Designing a minibinder against a DUF1364 family protein

The surface this binder covers is largely a long target helix, with a leucine- and alanine-rich stretch flanked by lysines and arginines. The target is a DUF1364 family protein from Comamonadaceae, and the binder is a helical miniprotein of 92 residues. All structures and binding effects here are computed, and none has been tested experimentally.

Target sequence: MLAARNPSKREQRRRDEHDAEKQRRKDGLRAALVATQGRAASMGPAQLTPAAKDVPARNPALLEMAQGRPCLLIAVPDCHGMREDTSTTVACHQNQGKGTSQRRPDQYSVWGCRACHTWYDQSGAPRETKRARFLTAHIRQVDHWRYIATSKAEPERARRAAQWALDRLNATPVFDLEAAP

Starting binder: MKNFFENVLKAKSPQDLIFKYLIAAIGALGFILDVDDATDDPKKVKKVIDDILKEHDKVLKKLKKNKAYKDMTKEQRKELDADIKSFKDALK

Structure prediction before any mutation:
């Protein structure tokens, strides 16, 4: 084994300064990312508009894509993704509000494991809590779709479905996320 | 490399414009973080930031003709301006 030369104190200080600057930049960018995600999640519903003239927006490939993907809801201690189990992940649609069984268009969905999805759909958690959790997860979901849409490693069916969801989100006003009471 | 902000020009309302802007900013910040993780060369990270800001500023110039932008209230314009400032400040 060849012995490595020890860096001088001057070289070590320069390396330490470089590493510190890189860490500060990374921390600043992460803080900005979290703040921007929070800003988008707290953005009130633009309006209760049935906004789009609405061809029901269904894309089976988008929903199928959820198979094997990570849980993005991460809403409960029993989250299957926290124990590295992606086998129950499905597309979980945004709740529409009181008294309706209608599903939102498929672009208003997030990958959620069975435990988190059950919590979102069936628990008595407060409406604001469910809304905030879904919005935070949906921002993560949009990031995943953006990556998938341009990834050469992803099948064309998945790339097209991700791009479809992005195009529809860009064309549609932000929905009001009122949950059932 | 795609322009993260080009879809902002397709906004159909002032609120949609702000939301599309925030989603684009999240994408851009995430991409810069990915680049920063992949290299120790600060010149590569700076070049990516500069390229993103160049395309971002081109979109801002085009926004002056966009109907959703023209329809903004003073308060909505202040919100957008604050979001733009926050994004640019994060890249300094």

Each candidate makes several changes to the incumbent, the best binder so far. Changed residues always belong to the binder.

1. The candidate makes K20->Q, L22->E and I26->L. K20 has no steady contact, L22 rests on target T36, R39 and A40, and I26 on target L33, T36 and Q37. This trio vs. the incumbent: predicted to be far weaker. No reliable pose emerges, perhaps because glutamate puts a charge into a packed, mostly nonpolar spot.

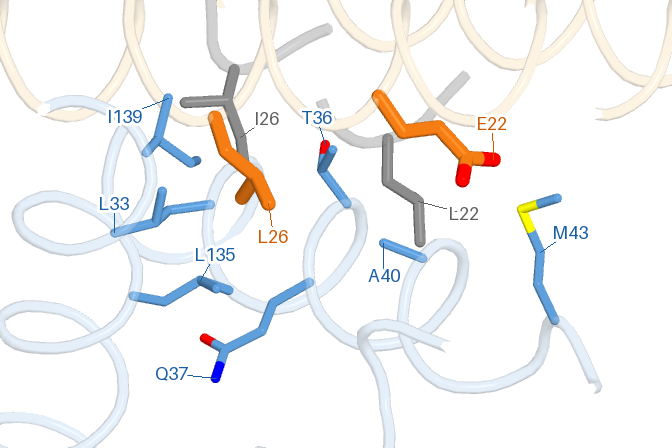
I26->L and L22->E near target L33, T36 and A40, with old side chains gray, new ones orange and target residues blue. Each close-up shows one of several predicted models, with close polar atoms joined by dashes; the description keeps to bonds found in a majority of the models.

2. Next come K20->E, I26->V and D83->N. K20 is unengaged, I26 meets target L33, T36 and Q37, and D83 forms a salt bridge with target R39. This binder is predicted to underperform the incumbent. Valine keeps the same partners, but N83 offers only a hydrogen bond, and binder E79 also loses its bridge to R39 as the pose shifts. Weaker charge pairing is a plausible cause.

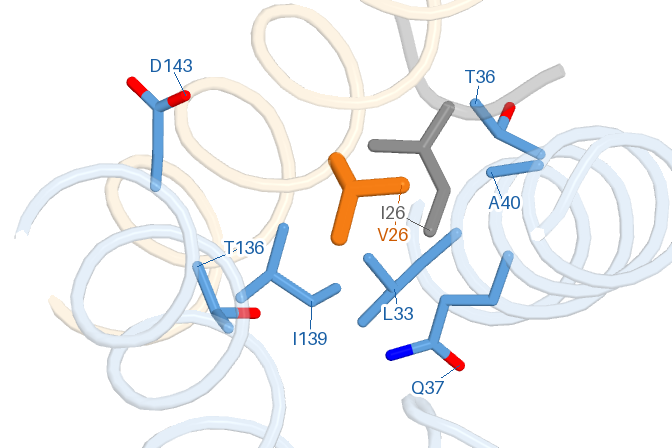
I26->V beside target L33, T36 and Q37.

3. The changes are N7->S, K20->A, L22->Q and D36->S. The first two positions lack steady partners. L22 lies against target T36, R39 and A40, while D36 holds target K22 and bridges to R25. Compared with the incumbent, the set is predicted to reduce affinity sharply. The binder finds no convincing placement, possibly from losing both leucine packing and a salt bridge.

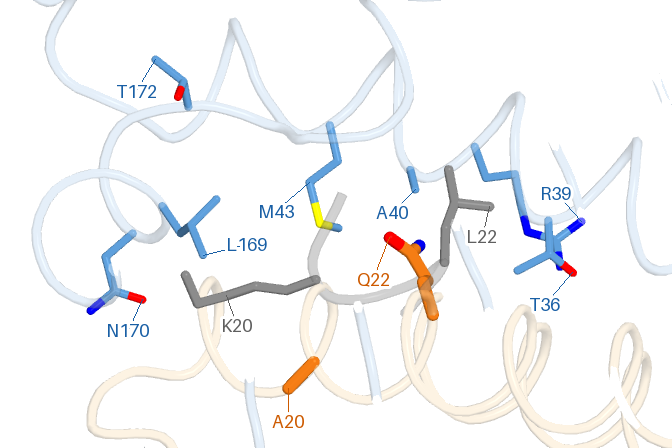
L22->Q and K20->A, with target T36, R39, A40 and M43.

4. This candidate carries F4->Q, G27->A and L29->E. Of the old residues, only L29 has steady contacts, with target A32 and L33. Candidate vs. incumbent: much weaker predicted binding. In a shifted pose, E29 keeps those neighbors and hydrogen-bonds to target T36, which probably cannot repay the cost of stripping water from a carboxylate.

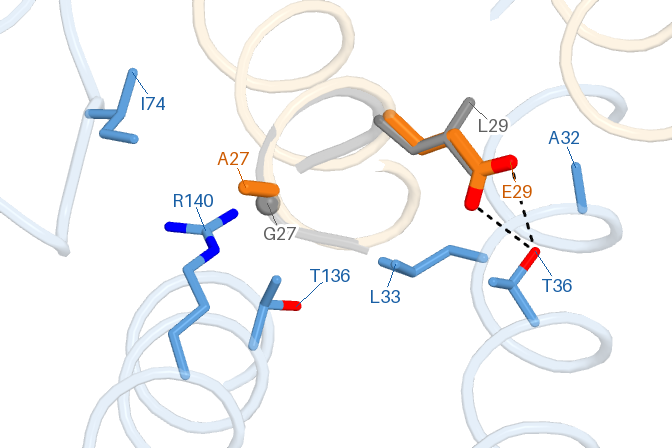
L29->E and G27->A near target A32, L33 and T36, with the old binder laid onto the new pose.

5. A25->Y joins L29->E and L33->A. A25 grazes target T36, L29 covers target A32 and L33, and binder L33 sits on target K26, L29 and R30. The resulting binder is expected to fall far short of the incumbent. It has no dependable pose. Removing two leucines likely strips away much of the hydrophobic face, though the bulky tyrosine may also interfere.

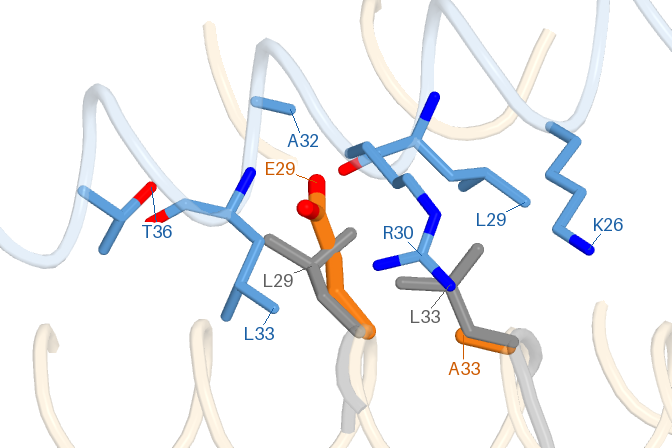
L33->A and L29->E by target L29, A32 and L33, with the variant laid onto the earlier pose.

6. D16->E, G30->E and K46->Q alter positions with no steady target contact. Relative to the incumbent, they are predicted to enhance affinity, and all are carried forward. The pose shifts, and E30 reaches another target helix, bridging to R133 and R140 and hydrogen-bonding to T136. Q46 hydrogen-bonds to target R25, which loses its bridge to binder D36. E16 touches target F175, though it approaches the like-charged D143. The wider footprint probably explains the gain.

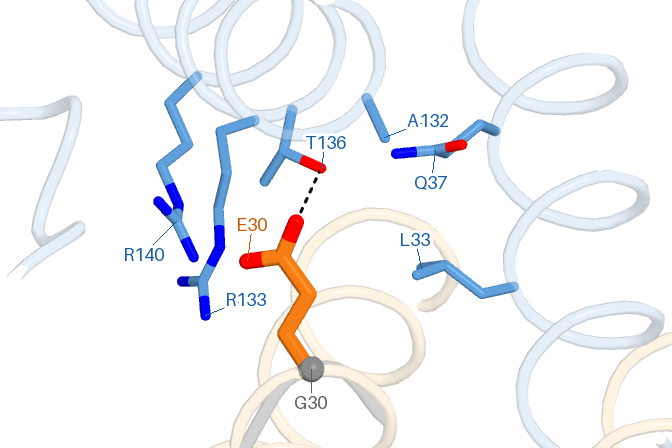
G30->E with target L33, R133, T136 and R140, the old binder laid onto the new pose.

7. Now come K20->E, I26->G, E30->L and D83->H. In the new incumbent, K20 pairs with target D143, E30 with R133 and R140, and D83 with R39, while I26 nestles among target L33, T36, Q37 and T136. These changes vs. the incumbent: far weaker in the model. The old salt bridges vanish, and glycine scarcely reaches the surface. A new bridge from E20 to target R146 apparently cannot compensate.

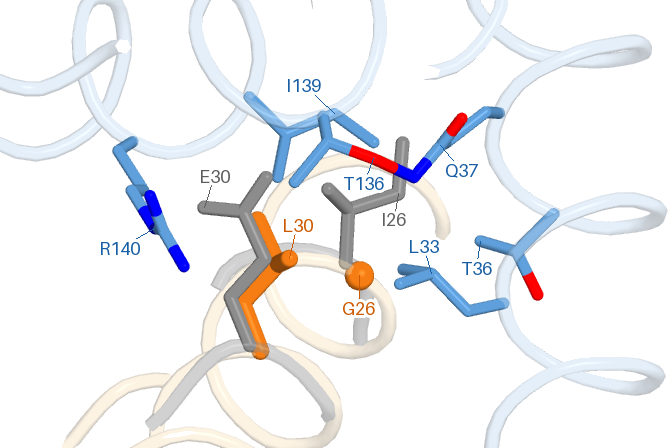
E30->L and I26->G near target L33, T36 and T136, with the old binder laid onto the new pose.

8. The candidate combines E16->H, I26->T, L29->I and E30->D. E16 touches target F175, I26 and L29 flank target L33, and E30 pairs with the target's R133 and R140. This binder is predicted to trail the incumbent. Positions 26 and 29 keep most of their packing, but H16 leaves F175 and D30 makes no salt bridge in the shifted pose. Aspartate has the charge but may lack the reach.

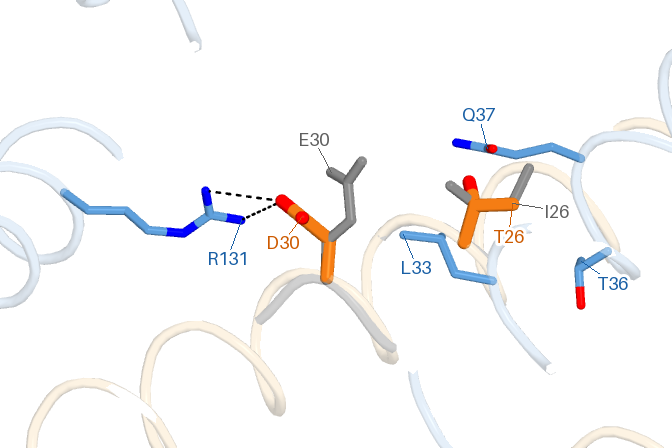
I26->T and E30->D by target L33, T36 and Q37, with the old binder laid onto the new pose.

9. Here the changes are F19->D, K20->H and L33->Q. F19 spreads across a target patch including A40, M43 and I139, K20 bridges to target D143, and L33 covers target K26, L29 and R30. Against the incumbent, they are predicted to cut affinity steeply. D19 pairs with target R146, but H20 disengages and Q33 only skims the surface. Lost hydrophobic packing is the likely main cost.

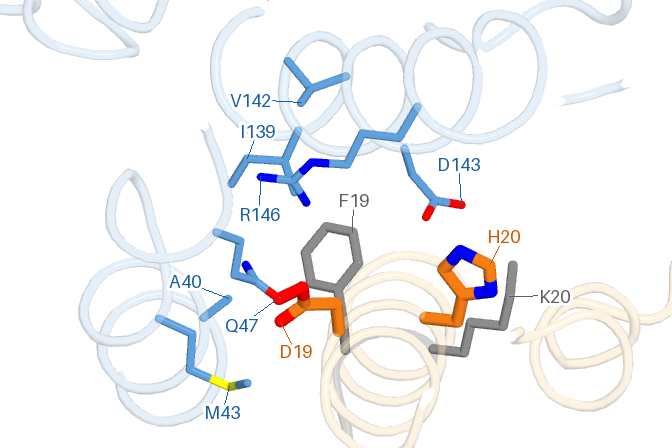
F19->D and K20->H, with target M43, I139, D143 and R146.

10. K20->H, E30->Q and D34->Y each replace a salt-bridging residue: K20 pairs with target D143, E30 with R133 and R140, and D34 with R133. This set vs. the incumbent: weaker, by prediction. Those bridges all disappear and the pose moves. Q30 has glutamate's length yet retains only target L33, suggesting that charge matters here too.

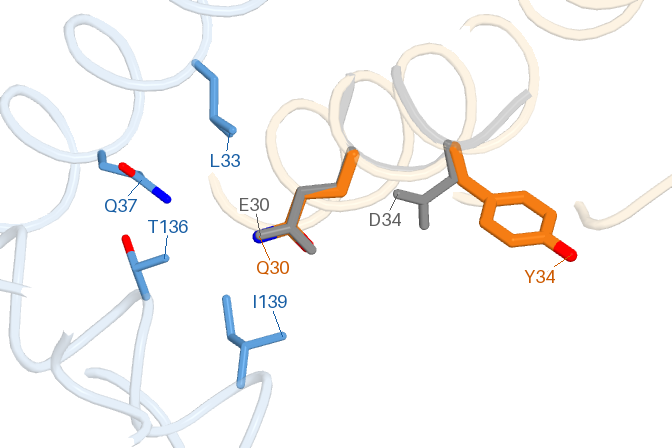
E30->Q and D34->Y with target L33, Q37 and T136, the old binder laid onto the new pose.

11. The candidate brings I26->S, D36->T and Q76->V. I26 fits among target L33, T36, Q37 and T136, D36 now bridges to target K22, and Q76 has no steady partner. The binder is expected to underperform the incumbent. Serine makes only glancing contact, and T36 on the binder keeps a backbone hydrogen bond to K22 but not the salt bridge. Either loss could be responsible.

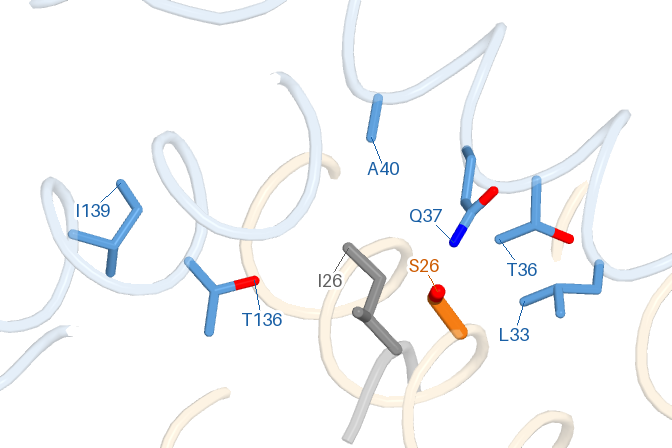
I26->S beside target L33, T36, Q37 and T136.

12. Next are Q15->N, F19->L, K20->R and Y69->F. Q15 brushes target M43, F19 covers the patch around target A40 and I139, K20 pairs with target D143, and Y69 has no steady contact. Compared with the incumbent, the group is predicted to raise affinity, and it is kept. L19 touches less than phenylalanine did, but N15 hydrogen-bonds to the backbone of target P173 and leans on V174. R20 preserves the D143 bridge and adds packing on target I139, despite nearby R146. Binder K12 and E16 also engage R146. Together these additions may outweigh the lost ring.

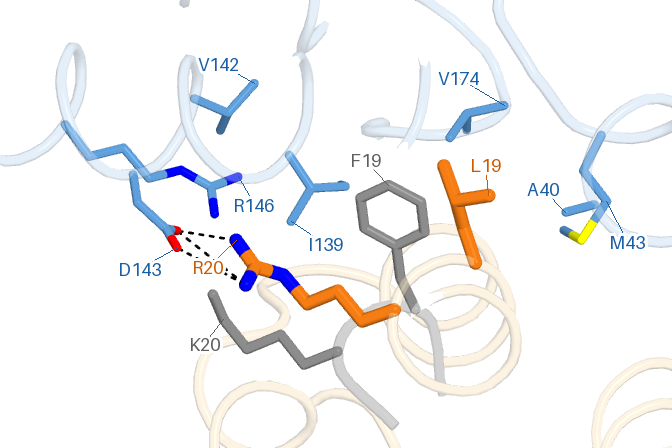
F19->L and K20->R among target I139, D143, R146 and V174.

13. This candidate has K12->F, N15->R and Q46->E. K12 lies on target R146 and L177, N15 holds target P173 and V174, and Q46 hydrogen-bonds to target R25. Candidate vs. incumbent: predicted to be weaker. E46 gains a salt bridge to R25, but R15 turns toward target M43 and G44, F12 leaves L177, and binder S13 and E16 lose hydrogen bonds to V174. Releasing the target's C-terminal loop seems the likeliest cost.

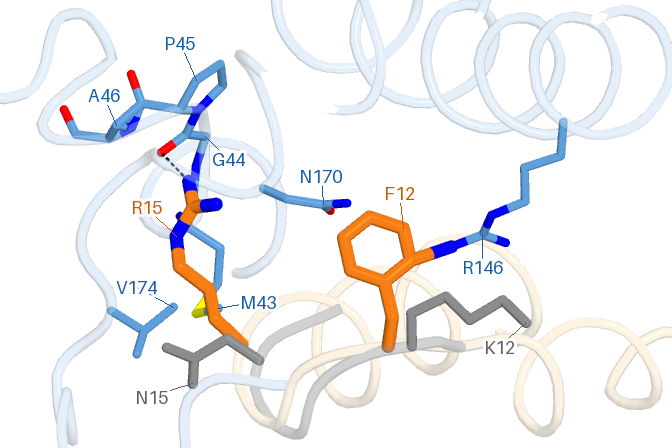
N15->R and K12->F with target M43, G44, R146 and V174.

14. L22->T, I23->H and L33->G are tried together. L22 contacts target T36, R39 and A40, I23 contacts target L135, T136 and I139, and L33 contacts target K26, L29 and R30. This binder is predicted to lag far behind the incumbent. No credible pose forms, probably because hydrophobic packing is removed along the length of the binding helix.

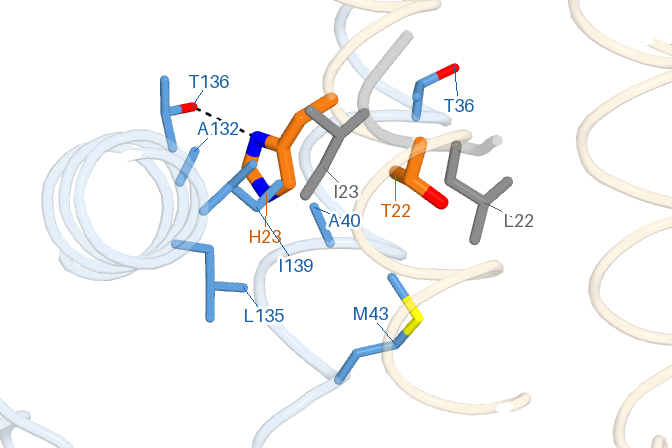
I23->H and L22->T near target T36, A40, L135 and I139.

15. The changes N7->D, F31->H and S86->A fall at positions without steady target partners. Compared with the incumbent, they are predicted to improve affinity, and they are retained. Binder K10 gains a salt bridge to target D143, and binder S13 a hydrogen bond to the backbone of target F175. The changed residues' own contacts don't explain the gain: H31 and A86 make none, and D7 sits near the like-charged D143.

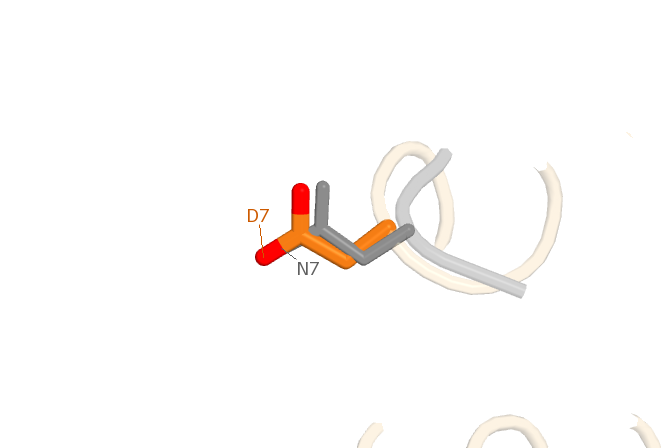
N7->D, with no target residue close enough to be drawn.

The best design is candidate 15, which also inherits the changes of candidates 6 and 12. It is predicted to bind far better than the start, with a confidently modeled interface.

Final binder: MKNFFEDVLKAKSPNELILRYLIAAIGALEHILDVDDATDDPKKVQKVIDDILKEHDKVLKKLKKNKAFKDMTKEQRKELDADIKAFKDALK

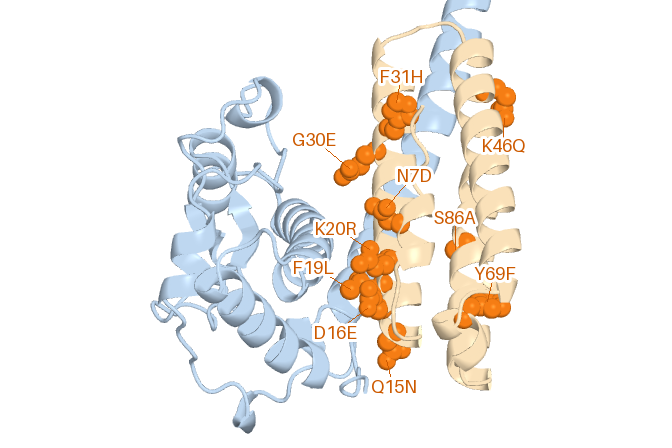
The final complex, with the target pale blue, the binder pale orange and side chains that differ from the start as orange spheres.

Since changes always come in groups, lessons about single positions are inferences. The predictions favor a stripe of aliphatic binder residues, L22, I23, I26, L29 and L33, covering the target from L29 to A40 and around I139. Position 19 accepts leucine as well as phenylalanine.

Around that stripe, they favor complementary charges: binder E30 for target R133, a long basic residue at 20 for target D143, and acids at 36, 37, 40, 79 and 83 for target K22, K26 and R39. Binder S13, N15 and E16 add hydrogen bonds to the backbone of target P173 to F175. The things to avoid, on these predictions, are tiny, polar or charged residues in the stripe, a shortened or neutralized E30, and trading established packing for a single new salt bridge.